An antibody Fv against a DUF3572 protein

The starting design is an antibody Fv modelled against a largely helical surface of a DUF3572 domain-containing protein from unclassified Rhodobacterales. All structures and binding effects here are computed predictions, not experimental findings.

Target: MVFDLASAEILAIKAIDWIAADNELFEIFLGSSGADLNDVKAGAKDNMFLGSVLDFILMDDDWVKAFCESKSFEFNEPFLARQFLPGGDLPNWT

Starting design: VH: QVQLQQSGAELVRPGTSVKISCKASGYTFNALEIGWVKQRPGHGLEWIGDIFSLLDITNYNEKFKGKATLTADTSSSTAYMQLSSLTSEDSAVYFCATNYKGNDYWGQGTTLTVSS VL: DIQMTQSSSSFSVSLGDRTTITCKASEDIGSAYAWFQQKPGNAPRLLISGLSGLQTGVPSRFSGSGSGKDYTLSITSLQTEDVATYYCQQRRSDPWTFGGGTKLEIK

Numbering runs sequentially along each chain. Antibody residues are marked heavy or light, and unmarked residues are the target's. The first heavy loop lies over A20 and F26, with heavy E33 forming a salt bridge to K71. The second sets hydrophobic side chains against I13, I16, L37 and A44, and the third reaches A21 and S70. The light chain gathers around S72.

1. What's the binding outcome of light L51W? Prediction: a reduction. Leucine rests on S72 and E74. Tryptophan adds E69, F73 and F75, but light S52 and light W96 lose their contacts, suggesting that the large ring gains ground at its neighbours' expense.

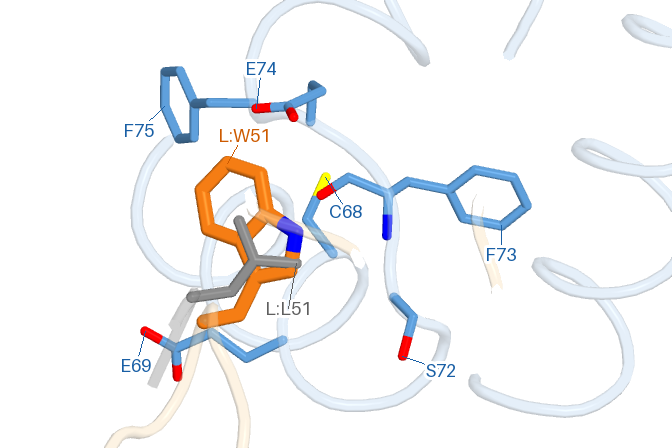
Light L51W near E69 and S72 to F75, with the old side chain gray, the new one orange and target residues blue. Dashes in these pictures mark polar contacts in a single prediction; the description keeps to bonds found in a majority of the models.

2. True or false: together, heavy E33D, heavy F52E and heavy L55W alter binding very little? Prediction: false; binding deteriorates sharply. The original residues pair with K71 and cover K14, I16, D17 and A44. The variant cannot be placed reliably, so repulsion between the new glutamate and D17 is only a possible cause.

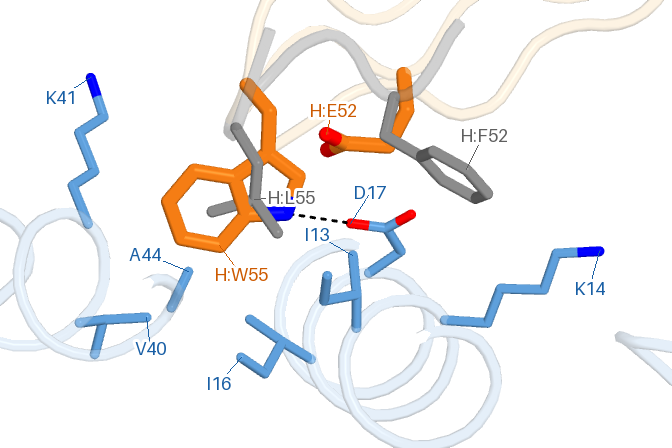
Heavy L55W and heavy F52E with target K14, I16, D17 and A44.

3. What is the net effect of light R91N? Prediction: a large loss in binding. Asparagine still touches S72 but lacks arginine's hydrogen bond to it. Elsewhere, heavy L54 leaves K41 and light R92 pairs with E74. Shorter reach may matter, though these shifts hardly explain so large a loss.

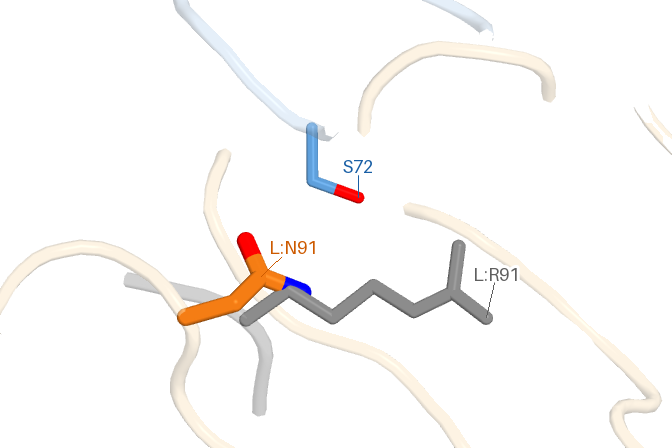
Light R91N beside target S72.

4. What happens to binding with heavy A31G? Prediction: an improvement. Alanine rests against A20, whereas glycine makes a backbone-to-backbone hydrogen bond with it. Heavy E33 gains a backbone hydrogen bond to D17, although contacts with N23 and K41 are lost. Removing the methyl group probably lets the loop settle closer to the helix. This becomes the best design so far.

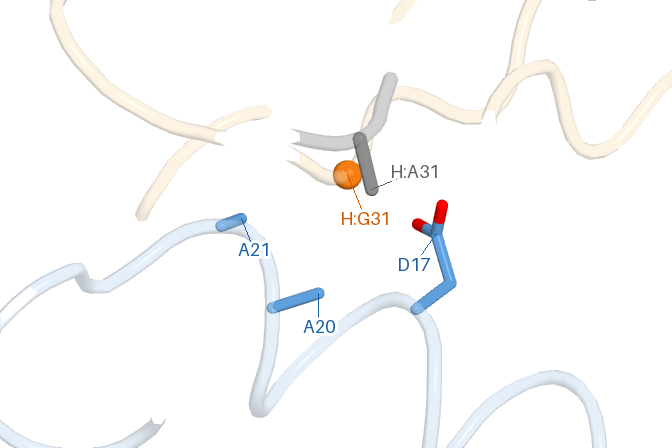
Heavy A31G with target D17, A20 and A21.

5. True or false: heavy N30R with heavy D56G binds much like the best design so far? Prediction: false; binding is far weaker. Like asparagine, arginine contacts A20 and F26, and it adds a hydrogen bond to N23. Heavy position 56 has no lasting contact either way. The contacts do not explain the loss.

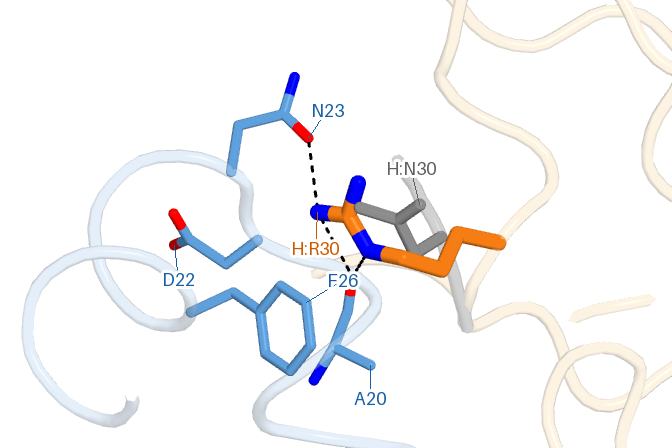
Heavy N30R with target A20, N23 and F26.

6. What is the net effect of heavy T28N? Prediction: a loss in binding. Threonine hydrogen-bonds to N23, which asparagine only grazes, and nearby contacts with A21 and D17 also go. Threonine's short, branched side chain may help seat this loop.

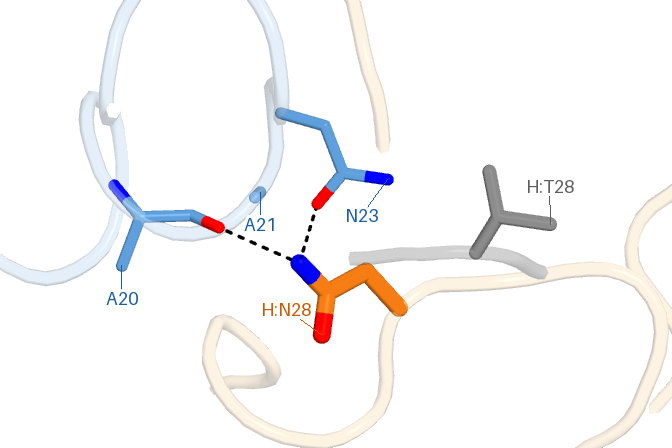
Heavy T28N with target A20, A21 and N23.

7. What's the binding outcome of heavy G31Y, heavy L32K and light R92L? Prediction: a large reduction. The original residues make backbone hydrogen bonds to A20, D17 and M1, respectively. No dependable arrangement emerges for the variant. Crowding of the close-fitting heavy loop is plausible, but no single change can be blamed.

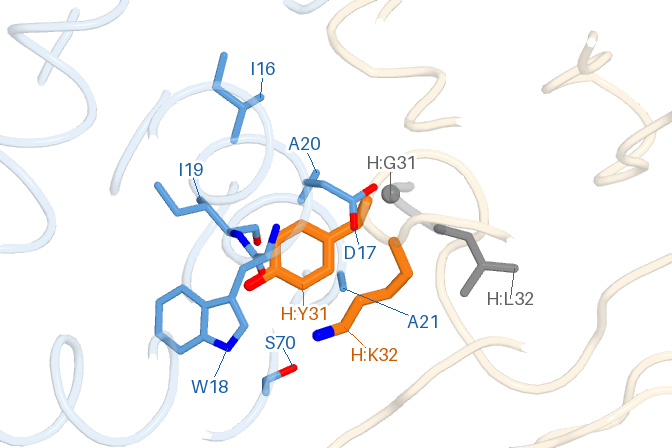
Heavy G31Y and heavy L32K, laid onto the earlier design's pose, near target D17, A20 and A21.

8. True or false: heavy F29Y with light S31R makes little difference to binding? Prediction: true. Tyrosine keeps phenylalanine's contact with A21 and adds N23, while arginine turns a glancing contact with E74 into a salt bridge. The cost of pulling those charges out of water may cancel their attraction. Neither change is kept.

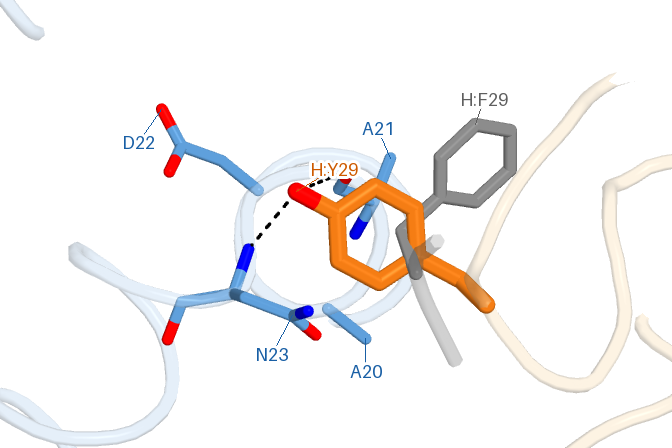
Heavy F29Y beside target A20 to N23.

9. What is the net effect of heavy G31P with heavy F52D? Prediction: a large loss in binding. Proline, which has no backbone NH, loses glycine's hydrogen bond with A20. Aspartate gives up phenylalanine's contacts with I13 and K14 and puts a negative charge beside D17. Either change could be costly.

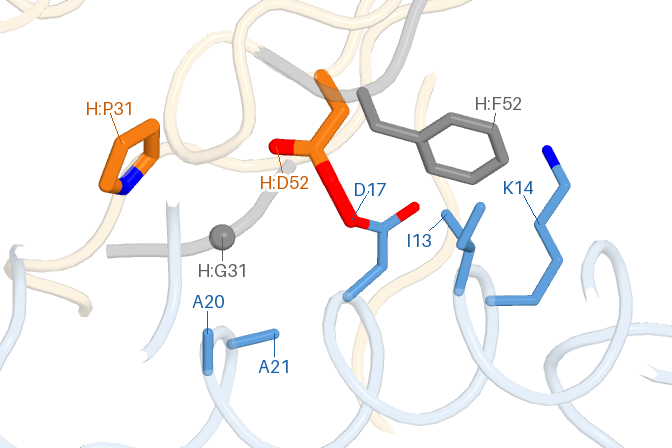
Heavy F52D and heavy G31P with target I13, K14, D17 and A20.

10. How does binding respond to heavy G31Y with heavy Y100L? Prediction: a reduction. The new tyrosine lies against A20, F26 and L37 but lacks glycine's backbone bond, and heavy E33 loses its bonds to K14 and D17. Leucine keeps the A21 contact, so the disturbed first heavy loop seems the likelier cause.

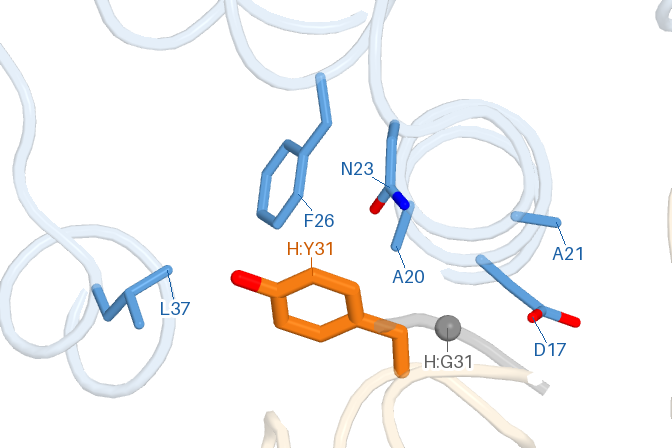
Heavy G31Y with target A20, F26 and L37.

11. True or false: heavy Y100F with light S31N leaves binding about where it is? Prediction: true. Phenylalanine meets A21 as tyrosine does, suggesting that the hydroxyl is dispensable. Light N31 makes a backbone hydrogen bond to E74, which serine only brushes, without evident benefit. The pair is not carried forward.

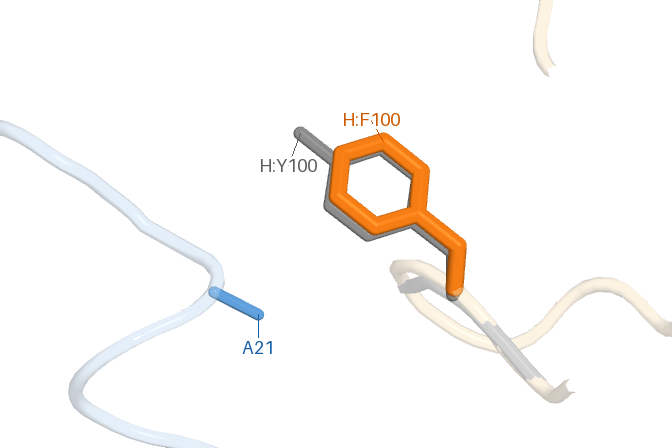
Heavy Y100F beside target A21.

12. What is the net effect of heavy G31N, heavy E33H and heavy L55E? Prediction: a large loss in binding. The original residues supply the A20 backbone bond, salt bridges to K14 and K71, and nonpolar contact with I16 and A44. The variant's placement is uncertain, but removing an acid from two lysines and adding one at a hydrophobic patch both look unfavorable.

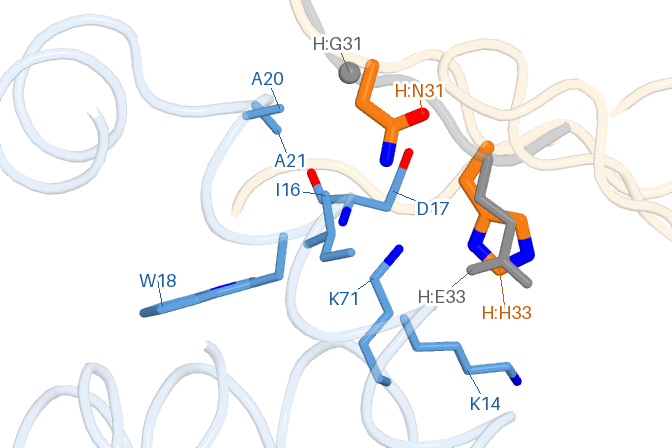
Heavy E33H and heavy G31N, laid onto the earlier design's pose, near target K14, D17, A20 and K71.

13. What's the binding outcome of heavy I57W with light R92V? Prediction: a reduction. Tryptophan keeps isoleucine's contact with I13 and reaches I10, while valine preserves arginine's contacts with M1. Heavy E33, however, loses its salt bridge to K14, perhaps because the bulky ring shifts the fit.

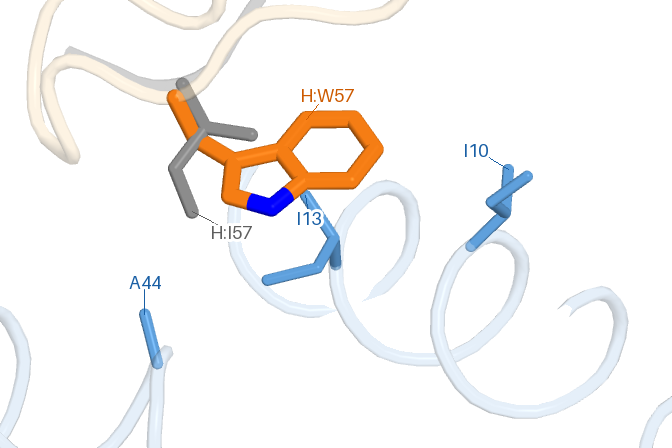
Heavy I57W with target I10, I13 and A44.

14. True or false: heavy F52I with light D94N alters binding very little? Prediction: false; binding improves. Isoleucine covers I13, K14 and D17 as phenylalanine does, and heavy L55 now reaches K41. Light position 94 makes no stable contact before or after. A snugger fit or less negative charge facing an acidic target could be responsible. Both changes enter the best design so far.

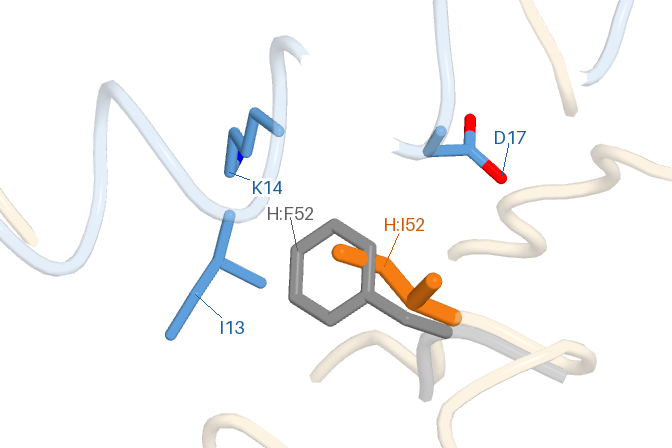
Heavy F52I with target I13, K14 and D17.

15. What is the net effect of heavy Y100L alone? Prediction: no meaningful shift in binding. Tyrosine rests on A21 and leucine scarcely reaches it, so this contact seems to contribute little. That also points to heavy G31Y as the liability in trial 10. The tyrosine stays.

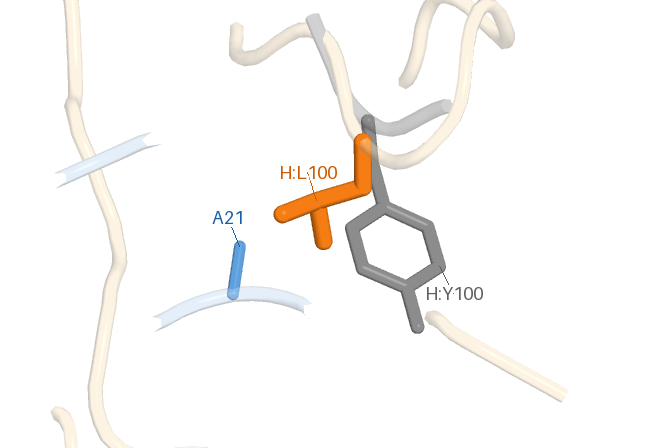
Heavy Y100L beside target A21.

16. What happens to binding with heavy F29S, heavy N30I and light A32L? Prediction: an improvement. Serine keeps the A21 contact and adds a hydrogen bond to its backbone. Isoleucine gives up asparagine's hold on A20 but spans F26 and L37. Leucine lies along S72, F73 and E74, where alanine only skims E74. Added nonpolar contact plausibly helps, though the credit cannot be divided. All three changes are kept.

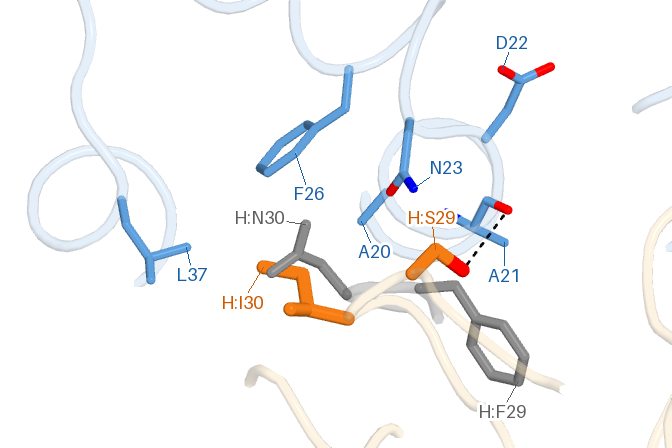
Heavy N30I and heavy F29S with target A20, A21, F26 and L37.

17. True or false: together, heavy L54E, heavy I57W and light L32M hardly affect binding? Prediction: false; binding deteriorates. Glutamate gains a salt bridge to K41 but loses leucine's contact with L37. Tryptophan spreads from I13 to I10 and K14 while heavy I52 loses I13, and methionine touches the same residues as leucine. Disrupted hydrophobic packing in the second heavy loop is a reasonable reading.

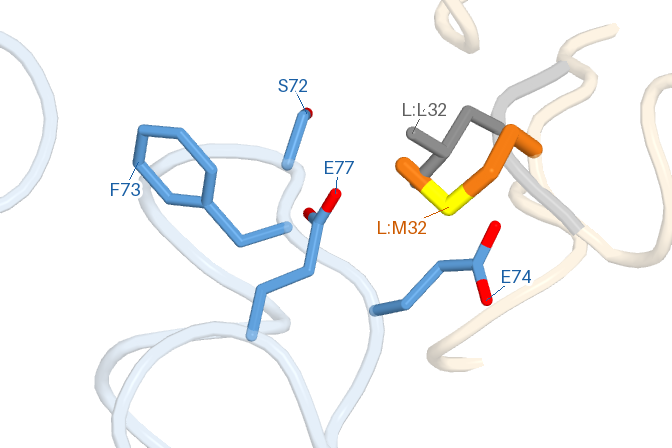
Light L32M with target S72, F73, E74 and E77.

The best design overall comes from trial 16 and carries heavy F29S, heavy N30I, heavy A31G, heavy F52I, light A32L and light D94N. It is predicted to bind far better than the start, with a confidently modelled interface.

Final design: VH: QVQLQQSGAELVRPGTSVKISCKASGYTSIGLEIGWVKQRPGHGLEWIGDIISLLDITNYNEKFKGKATLTADTSSSTAYMQLSSLTSEDSAVYFCATNYKGNDYWGQGTTLTVSS VL: DIQMTQSSSSFSVSLGDRTTITCKASEDIGSLYAWFQQKPGNAPRLLISGLSGLQTGVPSRFSGSGSGKDYTLSITSLQTEDVATYYCQQRRSNPWTFGGGTKLEIK

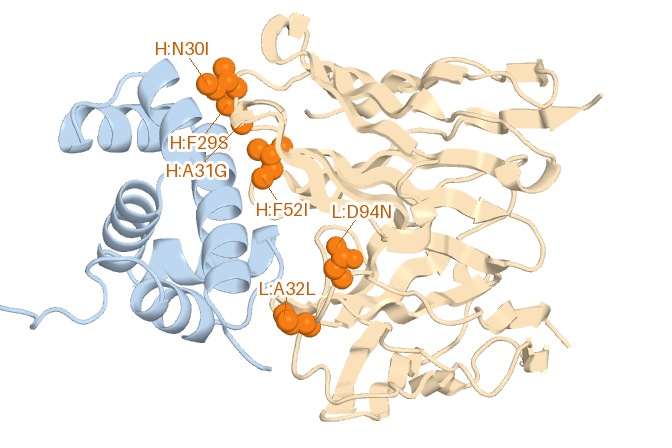
The final complex, with the target pale blue, the antibody pale orange and side chains that differ from the start as orange spheres.

So what does this target want? The predictions favor a first heavy loop lying close against D17 to N23, with glycine at heavy 31, the only change shown to help on its own. Small hydrogen-bonding residues at heavy 28 and 29 accompany it. They also favor medium-sized aliphatic side chains at heavy 30, 52, 54, 55 and 57, covering I13, I16, F26, L37 and A44. In the favored design, heavy E33 pairs with K14 and K71, while light L32, light L51 and light R91 surround S72.

The predictions argue against bulk or proline at heavy 31, acids at heavy 52, 54 or 55, and tryptophan at heavy 55 or 57, although all of these appear only alongside other changes. Light L51W, light R91N and heavy T28N each weaken predicted binding alone. An extra contact or salt bridge is no guarantee of a gain, so judge each change by what its neighbours keep as well as by what it adds.